# Variants of a minibinder against a YlxR domain-containing protein

The target is a YlxR domain-containing protein from Actinomycetota.

Target sequence: MNPIRSCIGCRKTGSPDGLMRMVLVDGKVIFDQAQTAPGRGAWVHRKCLKMAIDRQALKWAFRLTAMPDVTDLQKEVSNEMDAKDMKLK

Starting binder: GPDGPDAMTKDDLIFVLKGMIAFVKKQVKKNPHLSKKPLRRIDAVLRELRRLLRQAKKTKRSDYARLERLFDRAMSASDEFLEILEENQ

Co-folded model of the target and the binder:
Amino acid sequence: MNPIRSCIGCRKTGSPDGLMRMVLVDGKVIFDQAQTAPGRGAWVHRKCLKMAIDRQALKWAFRLTAMPDVTDLQKEVSNEMDAKDMKLK
Amino acid sequence: GPDGPDAMTKDDLIFVLKGMIAFVKKQVKKNPHLSKKPLRRIDAVLRELRRLLRQAKKTKRSDYARLERLFDRAMSASDEFLEILEENQ
């Protein structure tokens, strides 16, 4: 395993421990928490996930011509925003 | 290392750059009322993407650092394009 990966959102490098791995399964991008799923993965900071989706980085990272199903990723973005709102309130 | 299953390969970079160029052209076609100023900026993005494609084709497969730098520049060019579209909605 290469210990250095780039975040597809901000493109900064880091160890795999600081990044979330994602994989494409049947047209859907899902999180690979154990980092053991076979096939091509992409890596992202939690805080960069919304930017990666908005900039269509997942399409390019997975060599697709259209955006994949990102509904699981969108749920994580919503959870991140809700947690931030709770801290502000 | 950079040559694991998640690394950006030369073939992948060439595929992505061709895809980005096609995507930009398609979006311009979908937005026929773009004025001269955003169209000049989009032309600059296309020139950058085409230059990166030429550079990617000349890059050795083993030059992982350069392949990653070219990909980062490609992503920045794609981001600039999306910003131009957003500003001209």
């Amino acid at each position: 395993m290469n210990p250095i990966r780039s975040c597809i959102g901000c493109r900064k490098t880091g160890s795999p421990d600081g990044l979330m791995r994602m994989v494409l399964v049947d047209g859907k991008v899902i999180f690979d928490q154990a980092q053991t799923a076979p096939g091509r993965g992409a890596w992202v900071h939690r805080k960069c996930l919304k930017m990666a989706i908005d900039r269509q980085a997942l399409k390019w990272a997975f060599r697709l011509t259209a955006m994949p199903d990102v509904t699981d990723l969108q749920k994580e973005v919503s959870n991140e925003m809700d947690a931030k709102d709770m801290k502000l309130k | 290392g950079p040559d694991g299953p998640d690394a950006m390969t030369k073939d992948d970079l060439i595929f992505v750059l061709k895809g980005m160029i096609a995507f930009v052209k398609k979006q311009v076609k979908k937005n026929p009322h773009l004025s001269k100023k955003p169209l000049r900026r989009i032309d600059a993005v296309l020139r950058e993407l085409r230059r990166l494609l030429r550079q990617a084709k000349k890059t050795k497969r083993s030059d992982y650092a350069r392949l990653e730098r070219l990909f980062d520049r490609a992503m920045s060019a794609s981001d600039e394009f999306l910003e131009i579209l957003e500003e001209n909605q």

All structures and outcomes here are computed predictions, not lab measurements.

## D12N and F23L

Both changes are in binder helix 1, where D12 forms salt bridges with target R40 and R63, and F23 rests against target W60. For the D12N/F23L mutant, the predicted strength of binding shrinks sharply. It cannot be placed reliably on the target, so its contacts are unknown. The missing charge, the missing ring or both could be responsible. The starting design remains the parent, the design on which the next mutant is built.

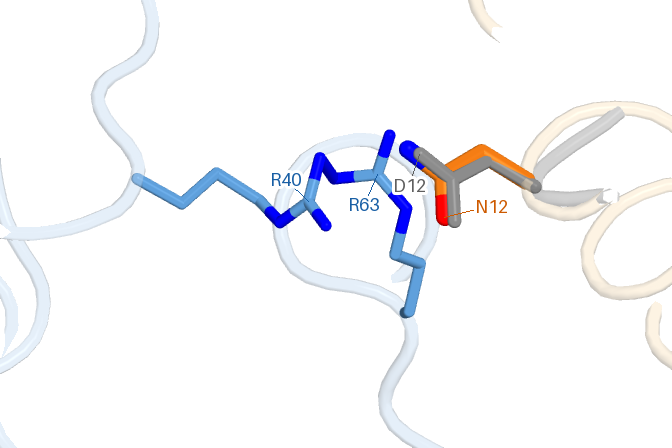
D12N overlaid on the parent's pose, with the old side chain gray, the new one orange, and target R40 and R63 blue. Dashes in these pictures mark polar contacts in a single prediction; only those that persist from model to model count as bonds in the text.

## G19S and D79W

G19 in binder helix 1 only grazes target W60, while D79 in helix 3 forms a salt bridge with target R11. With G19S and D79W, the binder is predicted to grip the target about the same, and neither change is kept. S19 still just brushes W60, and W79 lies against target R11 and R55. The new packing may make up for the lost salt bridge, though the two changes cannot be separated.

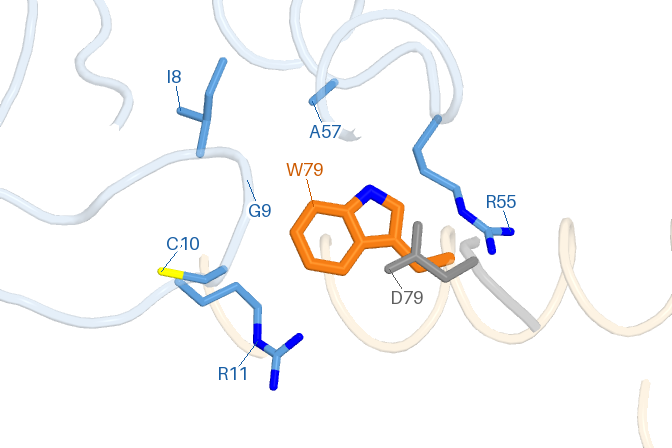
D79W beside target I8, G9, C10, R11, R55 and A57.

## D12L

Here leucine replaces the helix 1 aspartate that pairs with target R40 and R63. Following D12L, the target is expected to be bound far worse than by the parent, so the change is dropped. No dependable binding arrangement emerges. Leucine can neither balance the arginines' charge nor accept their hydrogen bonds, which suggests that the carboxylate is an important anchor.

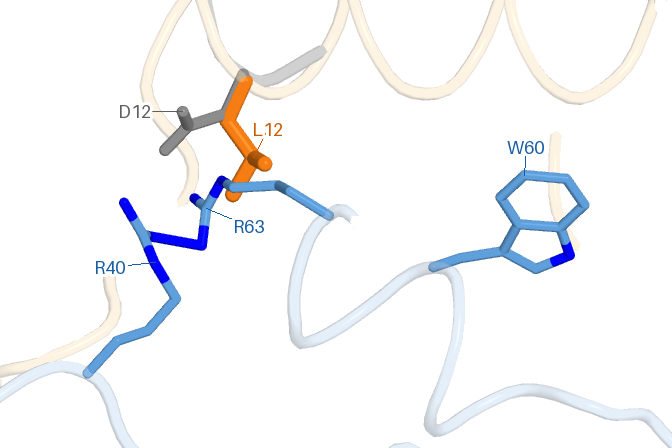
D12L overlaid on the parent's pose, with target R40, W60 and R63.

## M75H and E86F

In binder helix 3, M75 nestles among target R11, A57 and W60, whereas E86 has no consistent partner. The computed binding call for M75H with E86F is a loss, and the parent stays. The mutant's position on the target is uncertain. A rigid, polar histidine may fill the space less well than a flexible methionine, but E86F could also contribute.

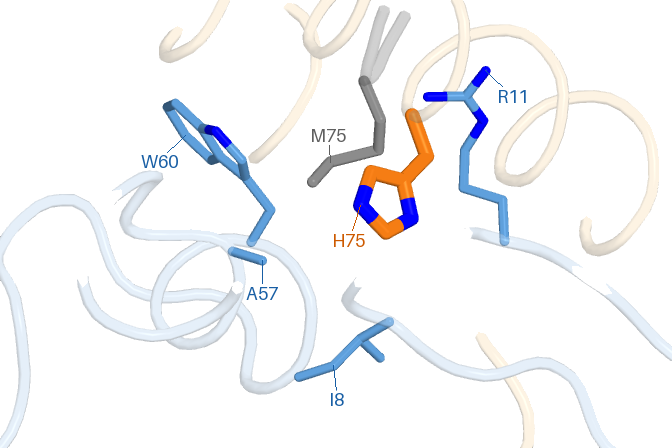
M75H among target I8, R11, A57 and W60.

## M8Q

M8, in the binder loop before helix 1, makes only light contact with target R63. For the M8Q mutant, modelled binding strength falls steeply, so methionine stays. There is no trustworthy complex to inspect. Glutamine is similar in length but more polar, so hydrophobic character may matter, although such a faint contact does not explain so large an effect.

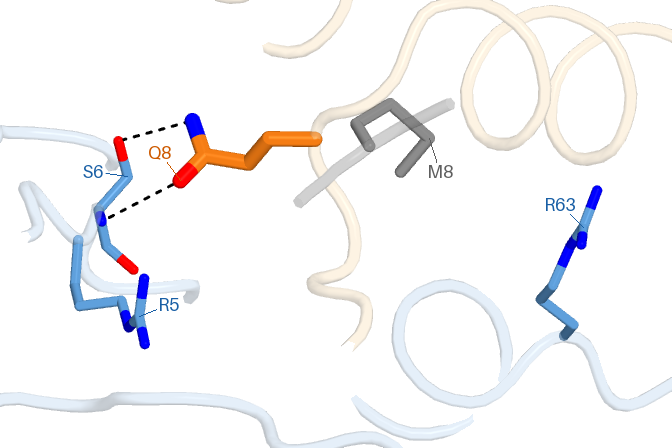
M8Q with target R5, S6 and R63.

## M8D

The same loop methionine, at the edge of target R63, now becomes aspartate. With M8D, the binder is predicted to grip the target far worse, and the change is discarded. Again the complex is poorly defined. A nearby arginine is apparently not enough to make an acid useful. Both polar replacements fit the idea that this loop needs a nonpolar side chain, perhaps to hold its shape.

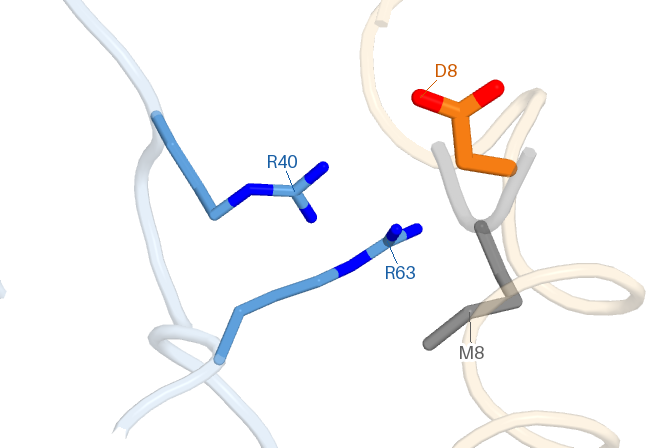
M8D with target R40 and R63.

## D79F

Phenylalanine replaces D79 in binder helix 3, the salt bridge partner of target R11. Following D79F, the target is expected to be bound better than by the parent, and this mutant becomes the new parent.

F79 sits against target G9, R55 and A57, and binder E86 picks up a salt bridge to R55. The ring probably suits this patch because glycine, alanine and the carbon stem of arginine offer surface to pack against. Tryptophan gives only a tie here, possibly because of its greater bulk or the accompanying G19S.

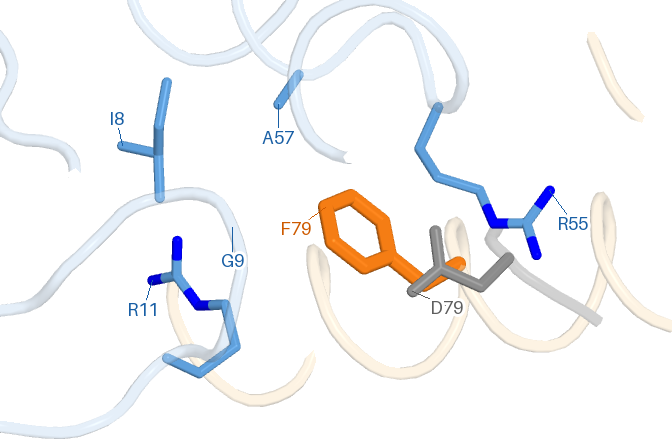
D79F beside target I8, G9, R11, R55 and A57.

## S78M

S78 in binder helix 3 hydrogen-bonds to target W60. The predicted binding call for S78M is a large loss, so serine stays. M78 contacts W60 without the hydrogen bond. Binder F79 also loses touch with target G9, and binder E86 loses its salt bridge to target R55. The longer side chain probably disturbs how the helix sits.

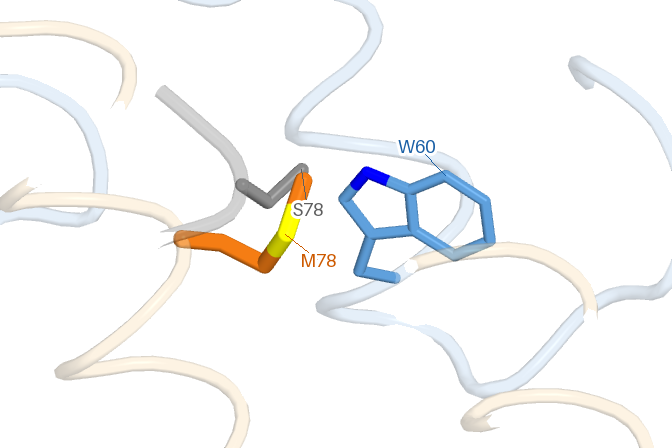
S78M next to target W60.

## S78K

Lysine now replaces the same serine, the hydrogen bond partner of target W60. For the S78K mutant, computed binding strength shrinks drastically, and the parent is unchanged. No clear binding mode is found. Lysine, like methionine, may be too long for the space, and it also brings positive charge toward an arginine-rich surface.

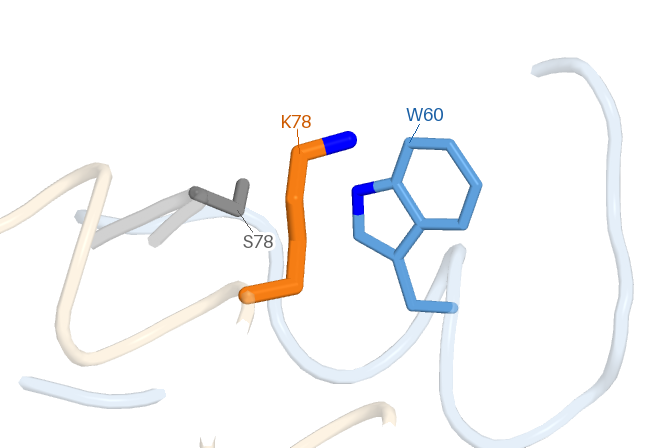
S78K next to target W60.

## D72L

In the parent, D72 of helix 3 only skims target S6 and R11. With D72L, the binder is predicted to grip the target far better, so the change joins D79F in the parent.

L72 settles against both S6 and R11. Binder E68 gains a hydrogen bond to target S6, and binder L82 now meets target Q56. Leucine probably supplies packing that the short, charged aspartate lacks, helping the helix seat along its length.

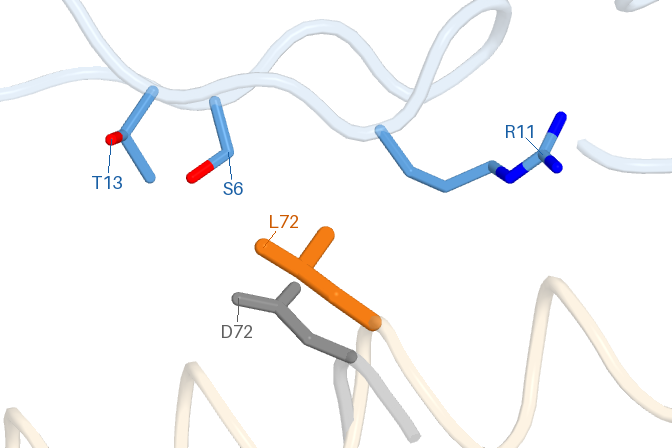
D72L with target S6, R11 and T13.

## E86Y

E86, near the end of binder helix 3, forms a salt bridge with target R55 in this parent. Following E86Y, the target is expected to be bound about as well as before, and the change is not kept. Y86 instead hydrogen-bonds to the backbone of target D54, apparently an even trade of one polar contact for another.

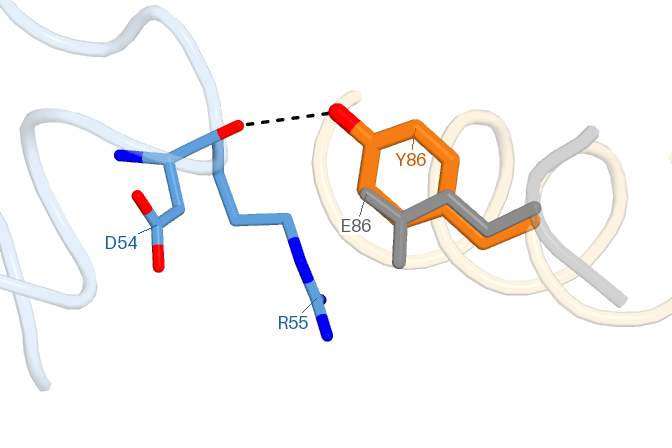
E86Y near target D54 and R55.

## S76Y

S76 in binder helix 3 hydrogen-bonds to target R11. The modelled binding call for S76Y is a heavy loss, so it is set aside. Y76 leans on R11 without that bond, while binder F79 and L82 lose their contacts with target M51 and Q56, respectively. The bulky ring may lever the later part of the helix away.

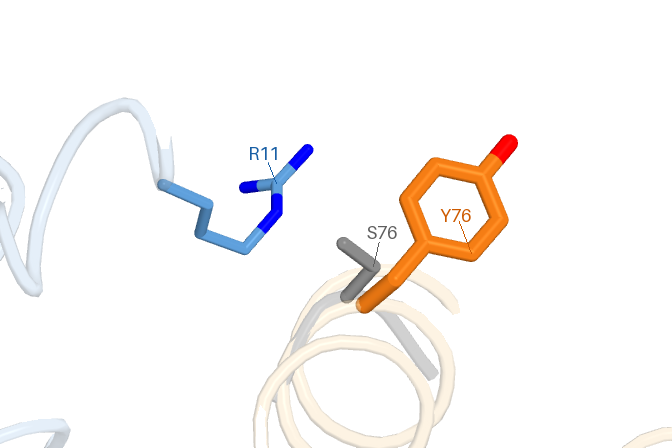
S76Y beside target R11.

## F71A

F71 in binder helix 3 lies against target W60. For the F71A mutant, predicted binding strength drops a long way, and phenylalanine is retained. The mutant has no well-defined placement. Removing the ring likely leaves a gap in the hydrophobic cluster around W60, and it might loosen the binder's own fold too.

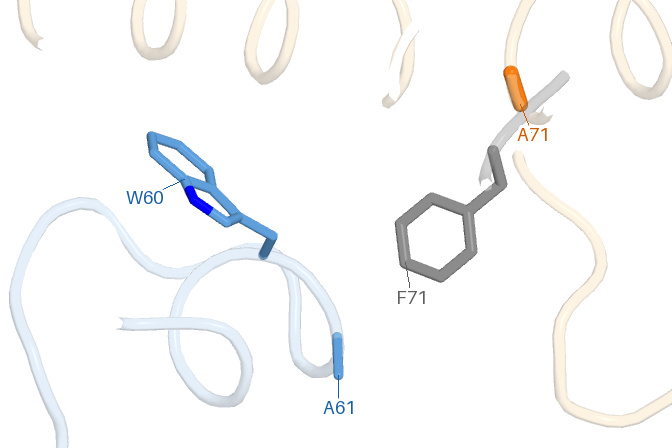
F71A with target W60 and A61.

## M20Y and F23I

M20 and F23, about a turn apart in binder helix 1, both press against target W60. With M20Y and F23I, the binder is predicted to grip the target much worse, and neither change goes forward. Its contacts cannot be assigned with confidence. Enlarging one side chain and shrinking the other may spoil the fit around W60, but neither can be blamed individually.

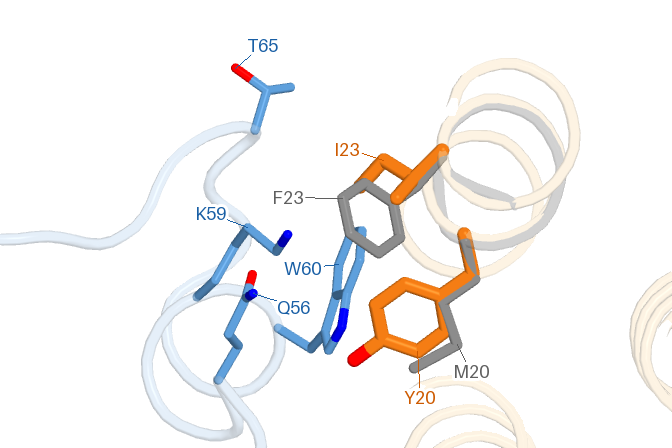
M20Y and F23I overlaid on the parent's pose, with target Q56, K59, W60 and T65.

## S76D

Aspartate replaces the helix 3 serine that hydrogen-bonds to target R11. Following S76D, the target is expected to be bound about as well as by the parent, which keeps its serine. D76 forms a salt bridge with R11, while binder L82 loses contact with target Q56. Taken with S76Y, this suggests that a small polar group suffices and charge adds little overall.

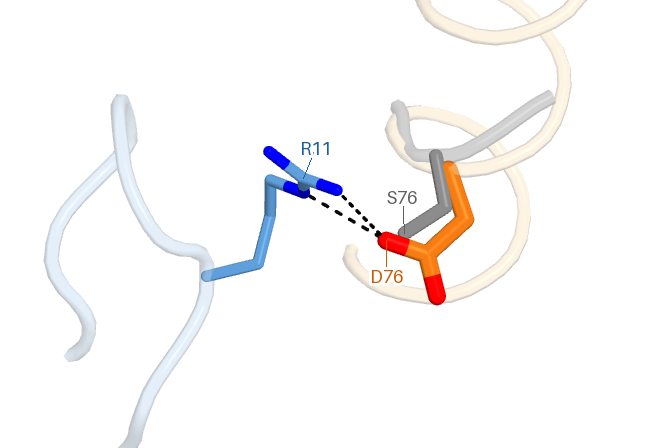
S76D beside target R11.

## A7V

A7, in the binder's N-terminal loop, hydrogen-bonds through its backbone to target R40. The computed binding call for A7V is essentially no change, so alanine stays. V7 makes only glancing contact with R40. The backbone bond seems dispensable, and the larger side chain probably finds little to touch.

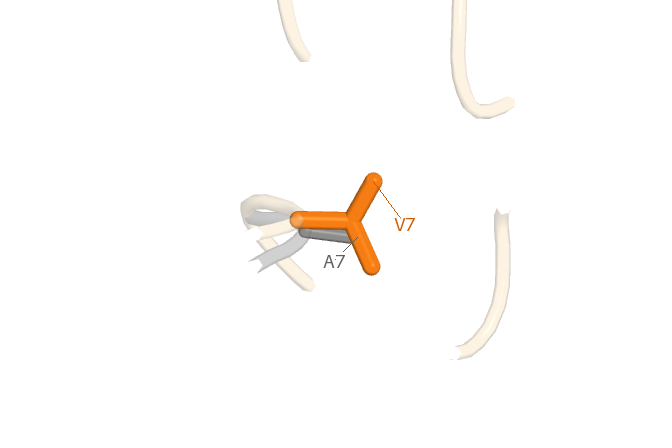
A7V, with no target residue close enough to be drawn.

## G4D and G19A

G4 in the binder's N-terminal loop has no lasting target contact, and G19 in helix 1 scarcely reaches target W60. For the G4D/G19A mutant, the predicted strength of binding grows, and both changes enter the parent.

D4 forms a salt bridge with target R5, and A19 fits against W60. Binder D6 gains packing against R5, while binder A7 loses its backbone bond to target R40. Alanine adds a nonpolar methyl group and favors a helix more than glycine or serine does. Either that or the new charge pair could explain the gain, as could both.

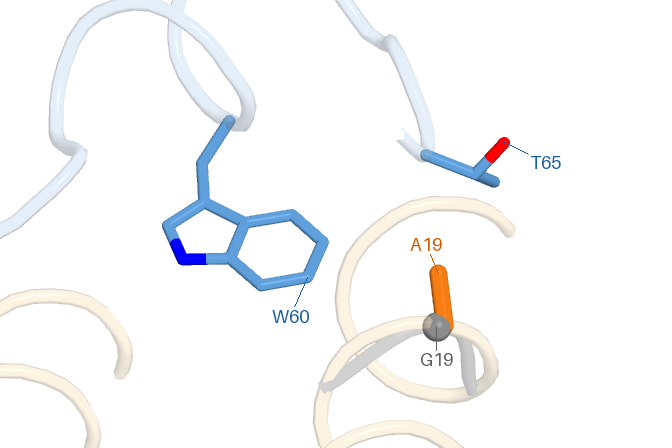
G19A with target W60 and T65.

## L72W

L72 in binder helix 3 rests on target S6 and R11. With L72W, the binder is predicted to grip the target worse, so leucine stays. W72 keeps both partners and also reaches target C7 and I8. However, binder E68 loses its hydrogen bond to S6, binder F71 parts from target W60, and binder M75 parts from R11. The larger ring seems to win its contacts at its neighbors' expense.

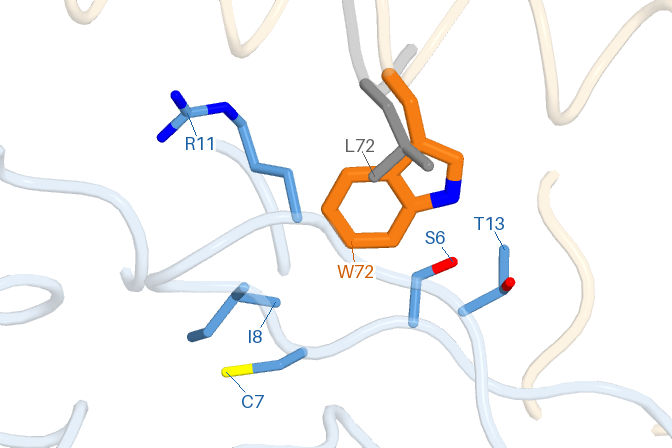
L72W among target S6, C7, I8, R11 and T13.

## The design with G4D, G19A, D72L and D79F

The best design in the series carries these four changes and is predicted to bind far better than the starting binder, with a confidently modelled interface.

Final binder: GPDDPDAMTKDDLIFVLKAMIAFVKKQVKKNPHLSKKPLRRIDAVLRELRRLLRQAKKTKRSDYARLERLFLRAMSASFEFLEILEENQ

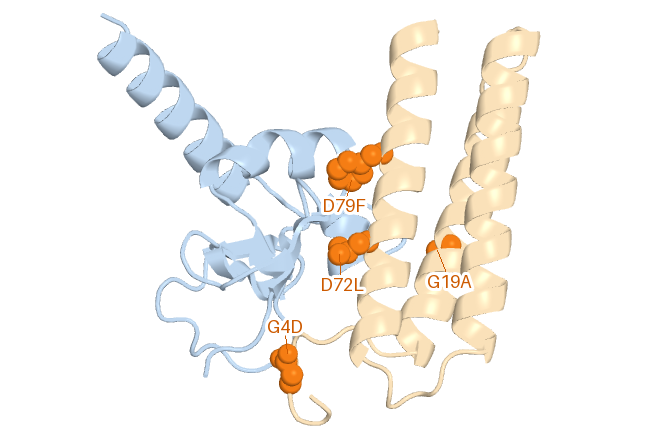
The final complex, with the target pale blue, the binder pale orange and the side chains that differ from the start as orange spheres.

## What this target wants from a binder

The predictions favor a close-fitting hydrophobic cradle around target W60, built from binder V16, A19, M20, F23, F71 and M75, with a small serine at 78 supplying a hydrogen bond. Single changes support F71 and S78 most directly. The case for the others rests on contacts or paired changes.

They also favor acids in the binder's N-terminal loop and helix 1: D12 for target R40 and R63, D6 for target R5 and R21, and D4 for R5. Binder position 8 does better with methionine than with either polar replacement.

Along binder helix 3, the predictions prefer medium-sized hydrophobic residues, leucine at 72 and phenylalanine at 79, over aspartates, even beside target R11 and R55. Binder position 76 suits a small polar partner for R11, while positions 7 and 86 tolerate the single changes tried.

The models argue against removing the charge at binder position 12 or the ring at 71, making position 8 polar, and adding bulk at 76, at 78 or beyond leucine at 72.